The surface this nanobody covers is a mostly helical stretch of non-histone chromosomal protein 6, a small fungal DNA-binding protein, where charged and polar side chains lie among a few nonpolar ones. Every structure here, and every effect on binding, is computed rather than measured.

The target sequence is MPKAAAKSKTTGKVEKRRAKKDPNAPKRGLSAYMFFANEQRENVREENPGVSFGQVGKILGERWKALSDKQRAPYEAKAAADKKRYEDEKQAYNAEADEEESS

The starting nanobody is QVQLVESGGGLVQAEGSLRLSCLVSGDISSVNSMGWYRQAPGKQREFVARITRFGITNYADSVRGRFTISKDNSKKTLYLQMGSLQPEDTAVYYCRLKLNLSYWGQGTQVTVSS

This is the structural model for those sequences.
Amino acid sequence: MPKAAAKSKTTGKVEKRRAKKDPNAPKRGLSAYMFFANEQRENVREENPGVSFGQVGKILGERWKALSDKQRAPYEAKAAADKKRYEDEKQAYNAEADEEESS
Amino acid sequence: QVQLVESGGGLVQAEGSLRLSCLVSGDISSVNSMGWYRQAPGKQREFVARITRFGITNYADSVRGRFTISKDNSKKTLYLQMGSLQPEDTAVYYCRLKLNLSYWGQGTQVTVSS
Repeated sequence: MPKAAAKSKTTGKVEKRRAKKDPNAPKRGLSAYMFFANEQRENVREENPGVSFGQVGKILGERWKALSDKQRAPYEAKAAADKKRYEDEKQAYNAEADEEESS
Repeated sequence: QVQLVESGGGLVQAEGSLRLSCLVSGDISSVNSMGWYRQAPGKQREFVARITRFGITNYADSVRGRFTISKDNSKKTLYLQMGSLQPEDTAVYYCRLKLNLSYWGQGTQVTVSS
């Protein structure tokens, strides 16, 4: 009975994910929260000297949750623009990959 | 190049109120971080209140509910309305704008007598 690491009865090979990471692949768009957090992180650190990295993240999350819809709107706009940037880059990337495969 | 001038400090009895003003020499409508800090004798400067260009406000726990930060873009002025003042609020209060660099005012003394 193979010990395992394995669930190898159906597989002649050990399954691993292998990912070919293409450094030129487009990066996914940032969320509205991430735009907020990136903008506000240093302010939180200045306001709370000596707090841990994890506590800074907790404070940012709490502040994001407390925003009104109007206050969130600029960050949602940034996220929408970044999503469009990602979609445009992904379309161009996929067209380049198809061209490379056909040549 | 940005100048900040605080005013409105003074001597006040406990439970009293003061309104601090900070006049800015330039546009403040696009400034993402503006605020007030204070420094009591023998202590480090501490955060009091901050307002962003989108109106997001944050306060130190020690002043929450008693102080209100606001701004008027047309007057290029940042305000701190201080209510229910206590002797422990005695300090020099500094206005701050954060752009590429931090710009600080000269400070205004607030003294709260018991």

Numbering runs sequentially along each chain and follows no antibody scheme. Edits are always to the binder, and each variant is built on and compared with the working design, the best one so far. At first that is the starting nanobody, which the model cannot place reliably on the target.

The first variant, S33T, adds a methyl group to Ser33 in CDR1, a residue with no assignable partner. The prediction is a step back from the working design. The complex remains uncertain, so no contact explains the loss.

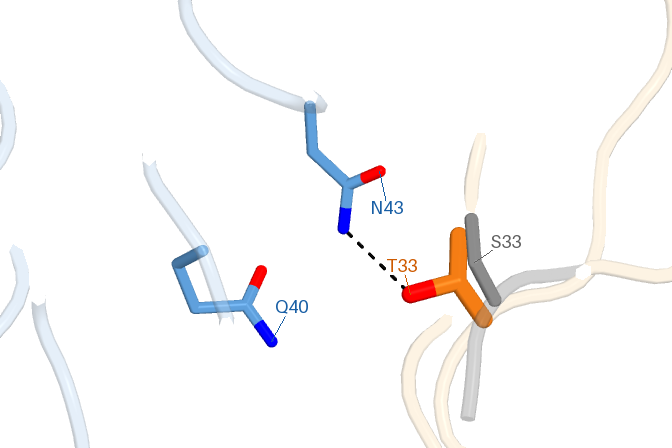
S33T is shown near target Gln40 and Asn43, with the old side chain gray, the new one orange and target residues blue, as in all the close-ups. Only one of the repeated predictions is pictured each time, with dashes for its possible hydrogen bonds; the discussion ignores those that don't recur across predictions.

I56V/K98Y shortens Ile56 in CDR2 and swaps the charge of Lys98 in CDR3 for a ring; neither has known contacts yet. Predicted binding goes down. The binder still finds no settled position, and the two effects cannot be separated.

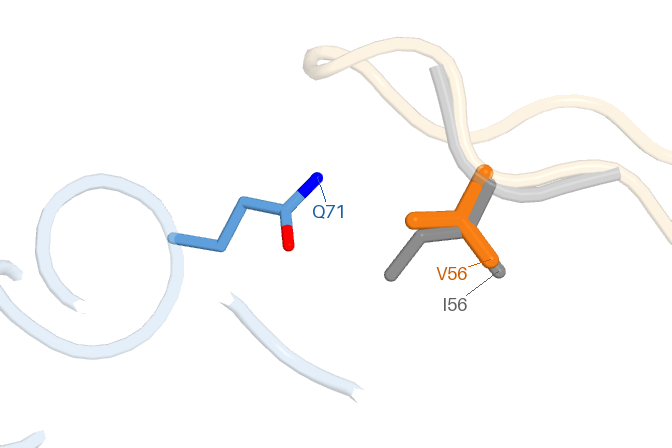
I56V is shown with target Gln71, the old binder laid onto the new pose.

R50K keeps the positive charge of Arg50 in CDR2, also without known partners, on a shorter side chain. Affinity is estimated to be lower than the working design's. Lysine offers fewer hydrogen-bonding directions than arginine, but the structure is too uncertain to say whether that matters.

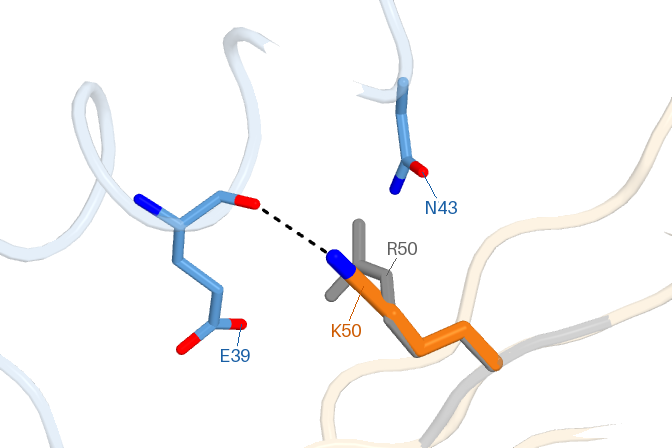
R50K is shown with target Glu39 and Asn43, the old binder laid onto the new pose.

N32R/G55R/N58S puts arginines at Asn32 in CDR1 and Gly55 in CDR2 and shortens Asn58, also in CDR2. None has an established contact. The model suggests that this leaves affinity lower than before, and the added positive charge brings no dependable binding mode.

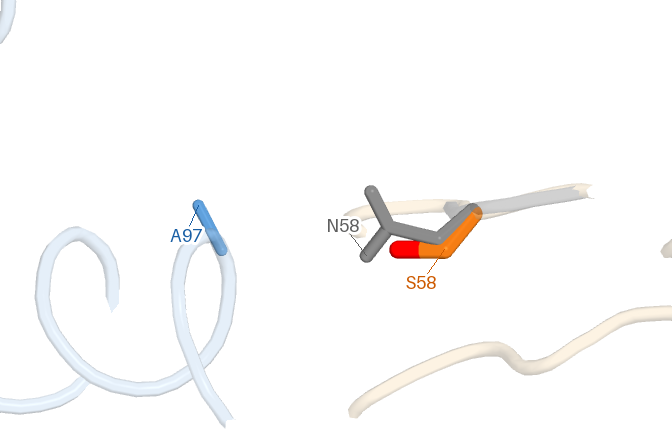
N58S is shown with target Ala97, the old binder laid onto the new pose.

R50E/N58T/R96T reverses the charge of Arg50, gives position 58 a branched side chain and neutralizes Arg96 in CDR3, again with no prior contacts to go on. The variant is predicted to be affinity-lowering. This shift toward negative charge also leaves the placement unresolved.

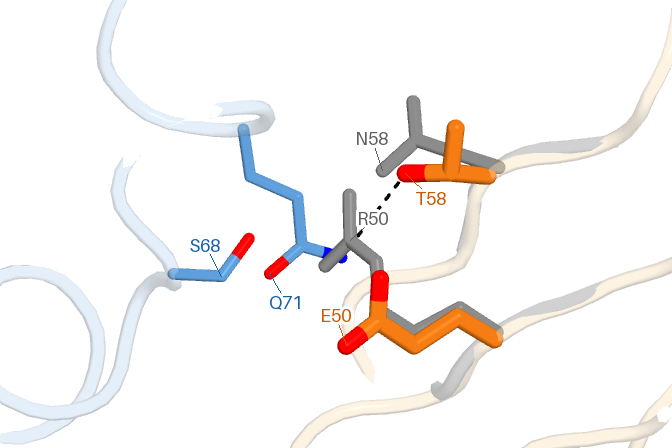
R50E and N58T are shown with target Ser68 and Gln71, the old binder laid onto the new pose.

G55S/I56L/N58G reshapes CDR2 at Gly55, Ile56 and Asn58, whose partners remain unknown. With these edits, modelled binding weakens. There is no trustworthy interface from which to read a cause.

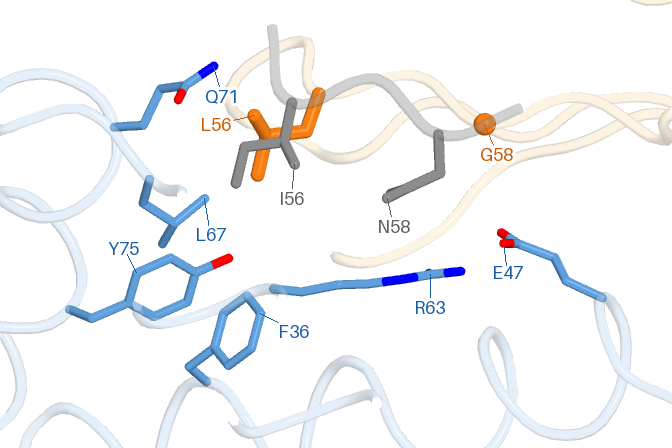
I56L and N58G are shown with target Phe36, Glu47, Arg63, Leu67, Gln71 and Tyr75.

R53K/F54Y makes conservative changes to Arg53 and Phe54, neighbors in CDR2 that likewise have no defined contacts. The prediction is a large improvement, and this becomes the working design. The binder now takes a definite position, with Tyr54 lying against target Pro74 and Tyr75, while Lys53 has no lasting partner. Aromatic rings fit well against proline and against each other, so Tyr54 plausibly anchors the loop, although either edit could be responsible.

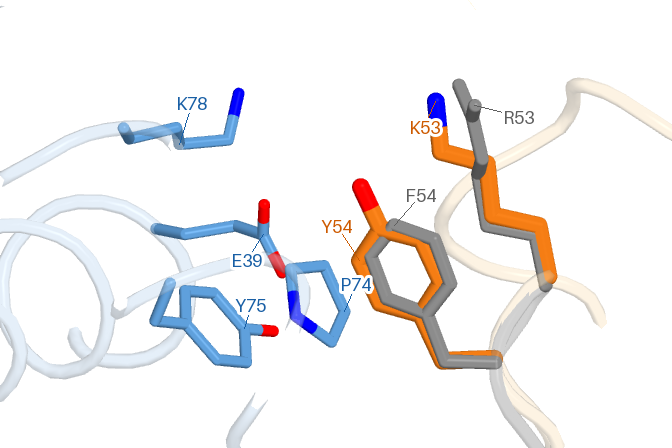
F54Y and R53K are shown with target Glu39, Pro74, Tyr75 and Lys78.

T52N replaces Thr52 in CDR2, which only grazes target Gln40. Predicted binding stays about where it is, and the working design is kept. Asn52 hydrogen-bonds to target Glu39 and Tyr75, but new bonds need not bring a net gain, perhaps because these groups must give up water to form them.

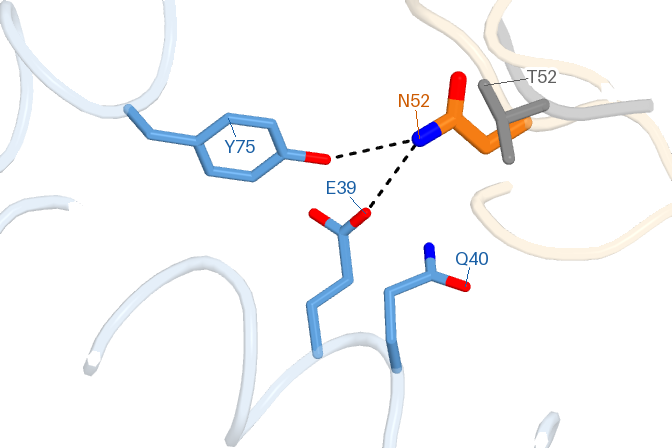
T52N is shown with target Glu39, Gln40 and Tyr75.

R50Y removes an arginine that now rests against target Asn43 and Glu47 and forms salt bridges with Glu46 and Glu47, though it also sits near the like charge of Arg63. Estimated affinity is far below the working design's. The model can no longer place the binder reliably. At this stage Arg50 seems to be an important link to the acidic pair, and a bulky neutral ring cannot stand in for it.

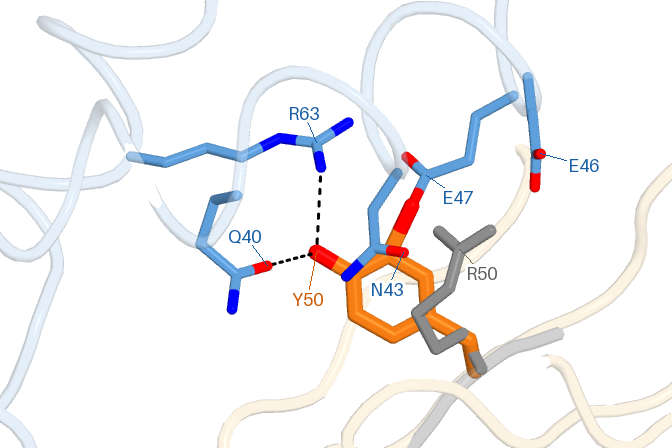
R50Y is shown with target Gln40, Asn43, Glu46, Glu47 and Arg63.

R50H/Y54H/R96Q changes that same arginine, the tyrosine lying on target Pro74 and Tyr75, and Arg96, which pairs with target Glu46. The model suggests lower affinity than before. His50 keeps the packing and hydrogen-bonds to Glu47, and His54 still covers Pro74 and Tyr75, but Gln96 only skims Glu46. Elsewhere, binder Lys98 gains a hydrogen bond to target Asn43, and binder Lys53 nears the like charge of target Lys78. The lost salt bridges are a likely cost, though no edit is isolated.

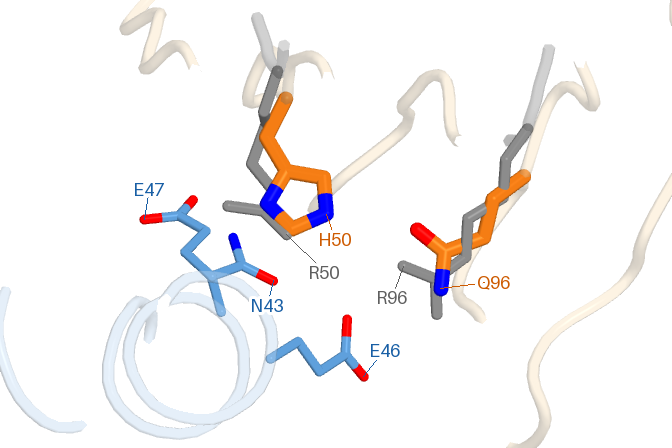
R50H and R96Q are shown with target Asn43, Glu46 and Glu47.

G55L adds a hydrophobic side chain at Gly55, which makes only glancing contact with target Gln71. The variant is predicted to be affinity-preserving, and the working design stays. Leu55 touches Gln71 just as lightly, suggesting that it finds little to bury itself against.

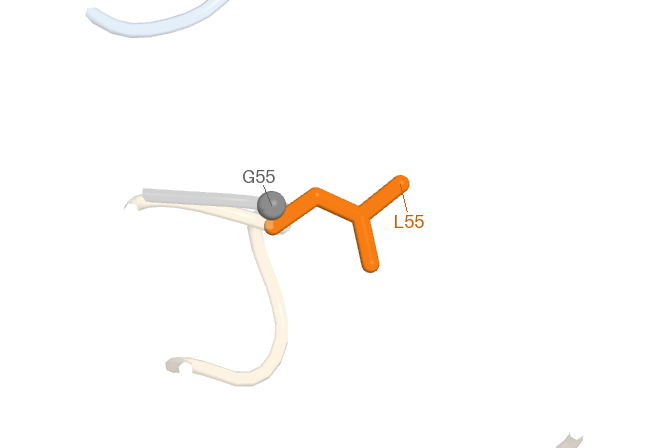
G55L is shown, with no target residue close enough to be drawn.

Y54F/K98G takes the hydroxyl off the ring that covers target Pro74 and Tyr75 and removes Lys98, which forms a salt bridge with target Glu46. Modelled binding weakens sharply, and the binder loses its defined position. The hydroxyl, the charge or both may matter, and glycine may also loosen CDR3.

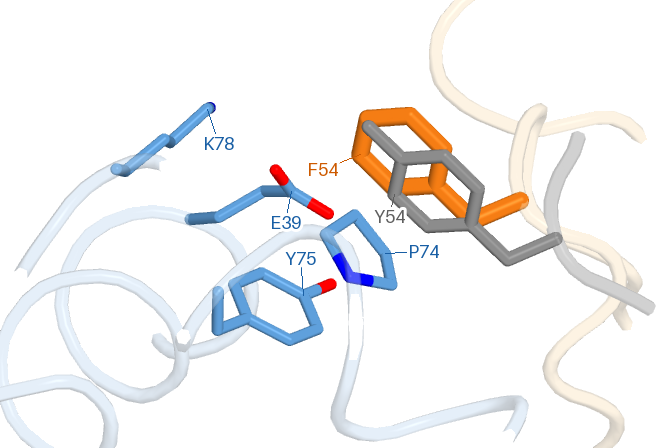
Y54F is shown with target Glu39, Pro74, Tyr75 and Lys78.

G55D/R96Y replaces the glycine that brushes target Gln71 and the CDR3 arginine paired with target Glu46. The prediction is an improvement, and both edits enter the working design. Asp55 hydrogen-bonds to Gln71 through its backbone, while Tyr96 has no consistent partner. Aspartate may favor a loop shape that presents the backbone well, though the credit cannot be divided. The salt bridge from position 96 appears dispensable here.

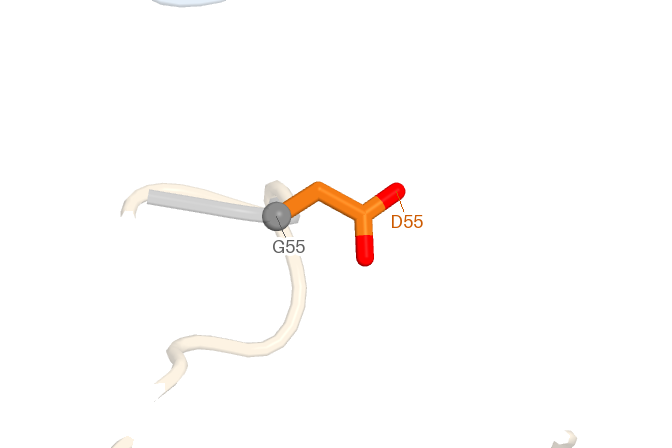
G55D is shown, with no target residue close enough to be drawn.

R50K/K98Q alters Arg50, now against target Asn43 and paired with Glu47, and Lys98, paired with Glu46. Predicted binding falls steeply, and the placement becomes unreliable again. With Arg96 already gone, changing both remaining links to these glutamates probably leaves too little to hold them.

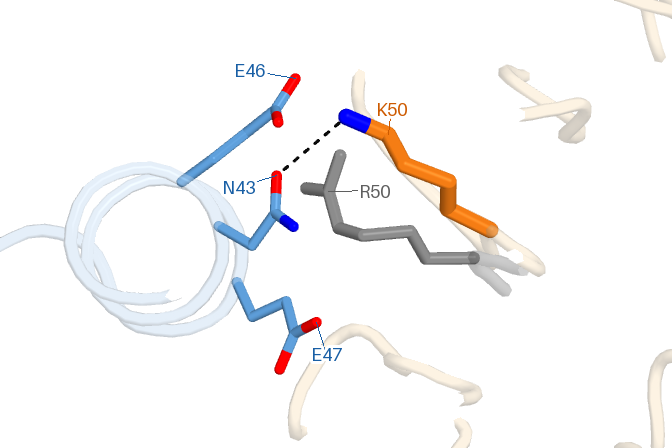
R50K is shown with target Asn43, Glu46 and Glu47.

I56G/N58F removes Ile56, which nestles against target Leu67, Gln71 and Tyr75, and replaces Asn58, which contacts and hydrogen-bonds to target Arg63. Affinity is estimated to be lower than the working design's. Gly56 hardly reaches Leu67 and Gln71, while Phe58 settles against target Phe36, Arg63 and Leu67. The new ring apparently cannot make up for the missing isoleucine and hydrogen bond.

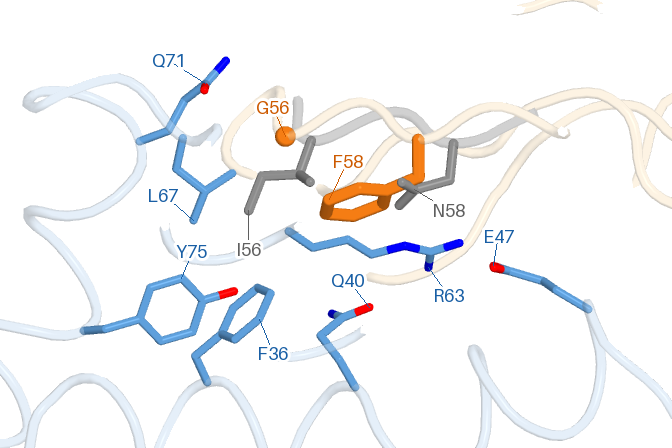
N58F and I56G are shown with target Phe36, Gln40, Glu47, Arg63, Leu67, Gln71 and Tyr75.

T52Y/N58G/Y96R enlarges the threonine that grazes target Gln40, removes the asparagine bonded to target Arg63 and returns the partnerless Tyr96 to arginine. The model suggests higher affinity than before, so all three edits are carried forward. Tyr52 lies on target Asn43 and hydrogen-bonds to Glu47; Gly58 lightly touches Glu47 and Arg63, and Arg96 lightly touches Glu46. Binder Lys53 now packs and pairs with target Glu39, despite lying near Lys78. Binder Arg50 gives up Asn43 and Glu47, and Ile56 loses its packing on Gln71. Tyr52 seems to take over part of Arg50's role, perhaps in room freed by Gly58.

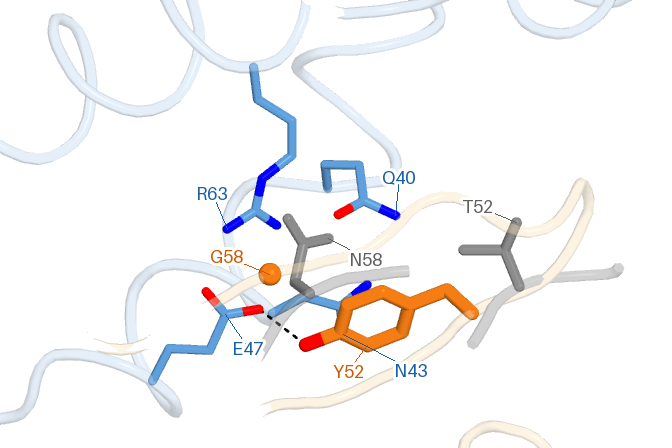
T52Y and N58G are shown with target Gln40, Asn43, Glu47 and Arg63.

Y52E/R96N replaces the tyrosine that engages target Asn43 and Glu47 and the arginine at the edge of Glu46. The variant is predicted to be strongly affinity-lowering. Glu52 hydrogen-bonds to Asn43, and Asn96 has no regular partner. The interface shifts: binder framework residues Tyr37 and Phe47 meet target Glu46, while Lys53 loses its packing on Glu39, Asp55 its bond to Gln71, and Ile56 its contact with Phe36. Adding a negative charge and removing a positive one probably both suit this acidic surface poorly.

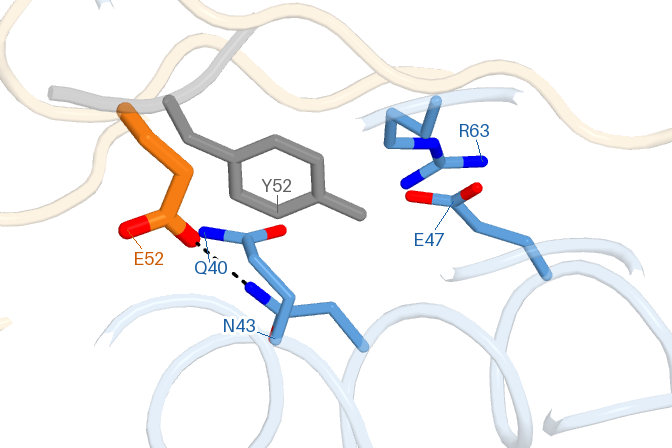
Y52E is shown with target Gln40, Asn43, Glu47 and Arg63.

Y52V changes only the tyrosine on target Asn43 and Glu47. With this edit, modelled binding weakens. Val52 just reaches target Gln40 and Asn43. Binder Arg50 returns to Asn43 and Glu47, but Lys53 loses its packing on target Glu39 and Ile56 its packing on Arg63. This single edit supports a real contribution from Tyr52, probably through its reach and hydroxyl.

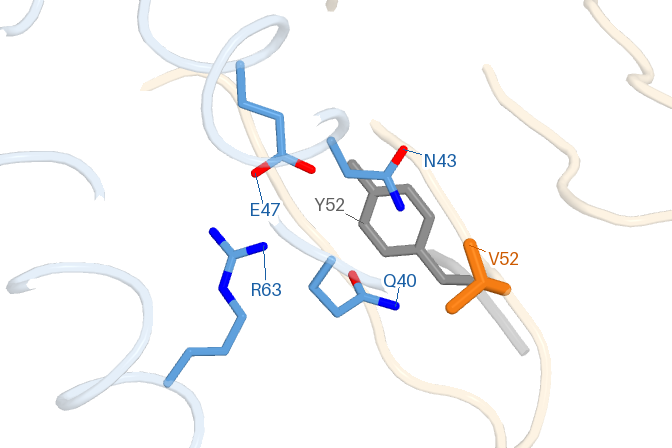
Y52V is shown with target Gln40, Asn43, Glu47 and Arg63.

R50Q neutralizes Arg50, whose remaining contact in the working design is a salt bridge with target Glu46. The prediction is an improvement, and the edit is kept. Gln50 has no stable partner, so its own contacts do not explain the gain. Binder Arg96 and Lys98 both pair with Glu46, and Tyr52 holds Glu47. Arginine at position 50 may have become surplus once Tyr52 arrived, which would explain why earlier replacements fared differently.

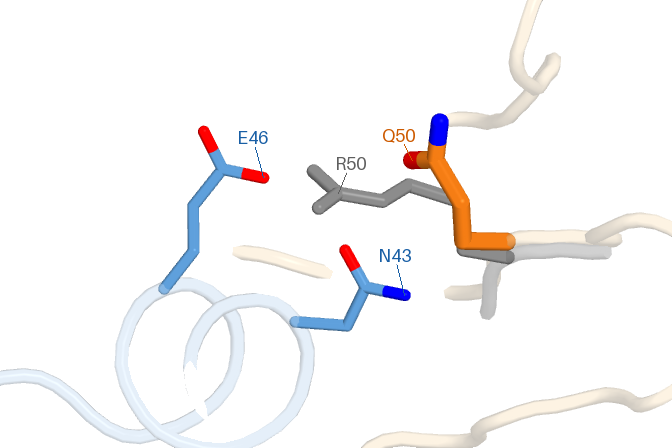
R50Q is shown with target Asn43 and Glu46.

This last variant is the best overall, with a confidently modelled interface and far better predicted binding than the start. It carries R50Q/T52Y/R53K/F54Y/G55D/N58G.

Its sequence is QVQLVESGGGLVQAEGSLRLSCLVSGDISSVNSMGWYRQAPGKQREFVAQIYKYDITGYADSVRGRFTISKDNSKKTLYLQMGSLQPEDTAVYYCRLKLNLSYWGQGTQVTVSS

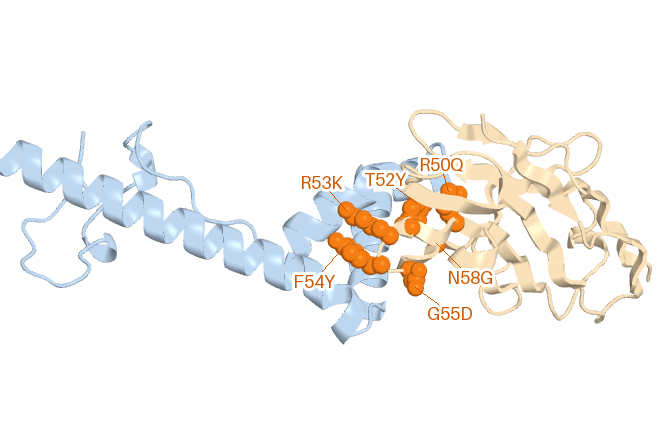
The whole final complex is shown with the target pale blue, the binder pale orange and the side chains that differ from the start as orange spheres.

The predictions favor a binder whose CDR2 spans a nonpolar patch and an acidic one. On the nonpolar side, they favor tyrosine at binder position 54 against target Pro74 and Tyr75, and isoleucine at 56 against Phe36, Leu67, Tyr75 and the side chain of Arg63. The backbones of binder residues 54 and 55 hydrogen-bond to target Gln71, with aspartate the favored residue at 55.

On the acidic side, they favor tyrosine at binder position 52 to cover target Asn43 and bond to Glu47, which framework Phe47 also contacts. Positive side chains complete the interface: binder Lys53 pairs with target Glu39, and Arg96 and Lys98 in CDR3 with Glu46. Every variant that replaces Lys98 fares worse, though always alongside another edit, whereas position 96 seems more forgiving.

The predictions disfavor valine or an acid at position 52, stripping the side chain from 56, and removing the links to target Glu46 and Glu47 without a substitute. Position 50 depends on its neighbors: arginine is favored while it holds Glu47, and neutral glutamine once Tyr52 does.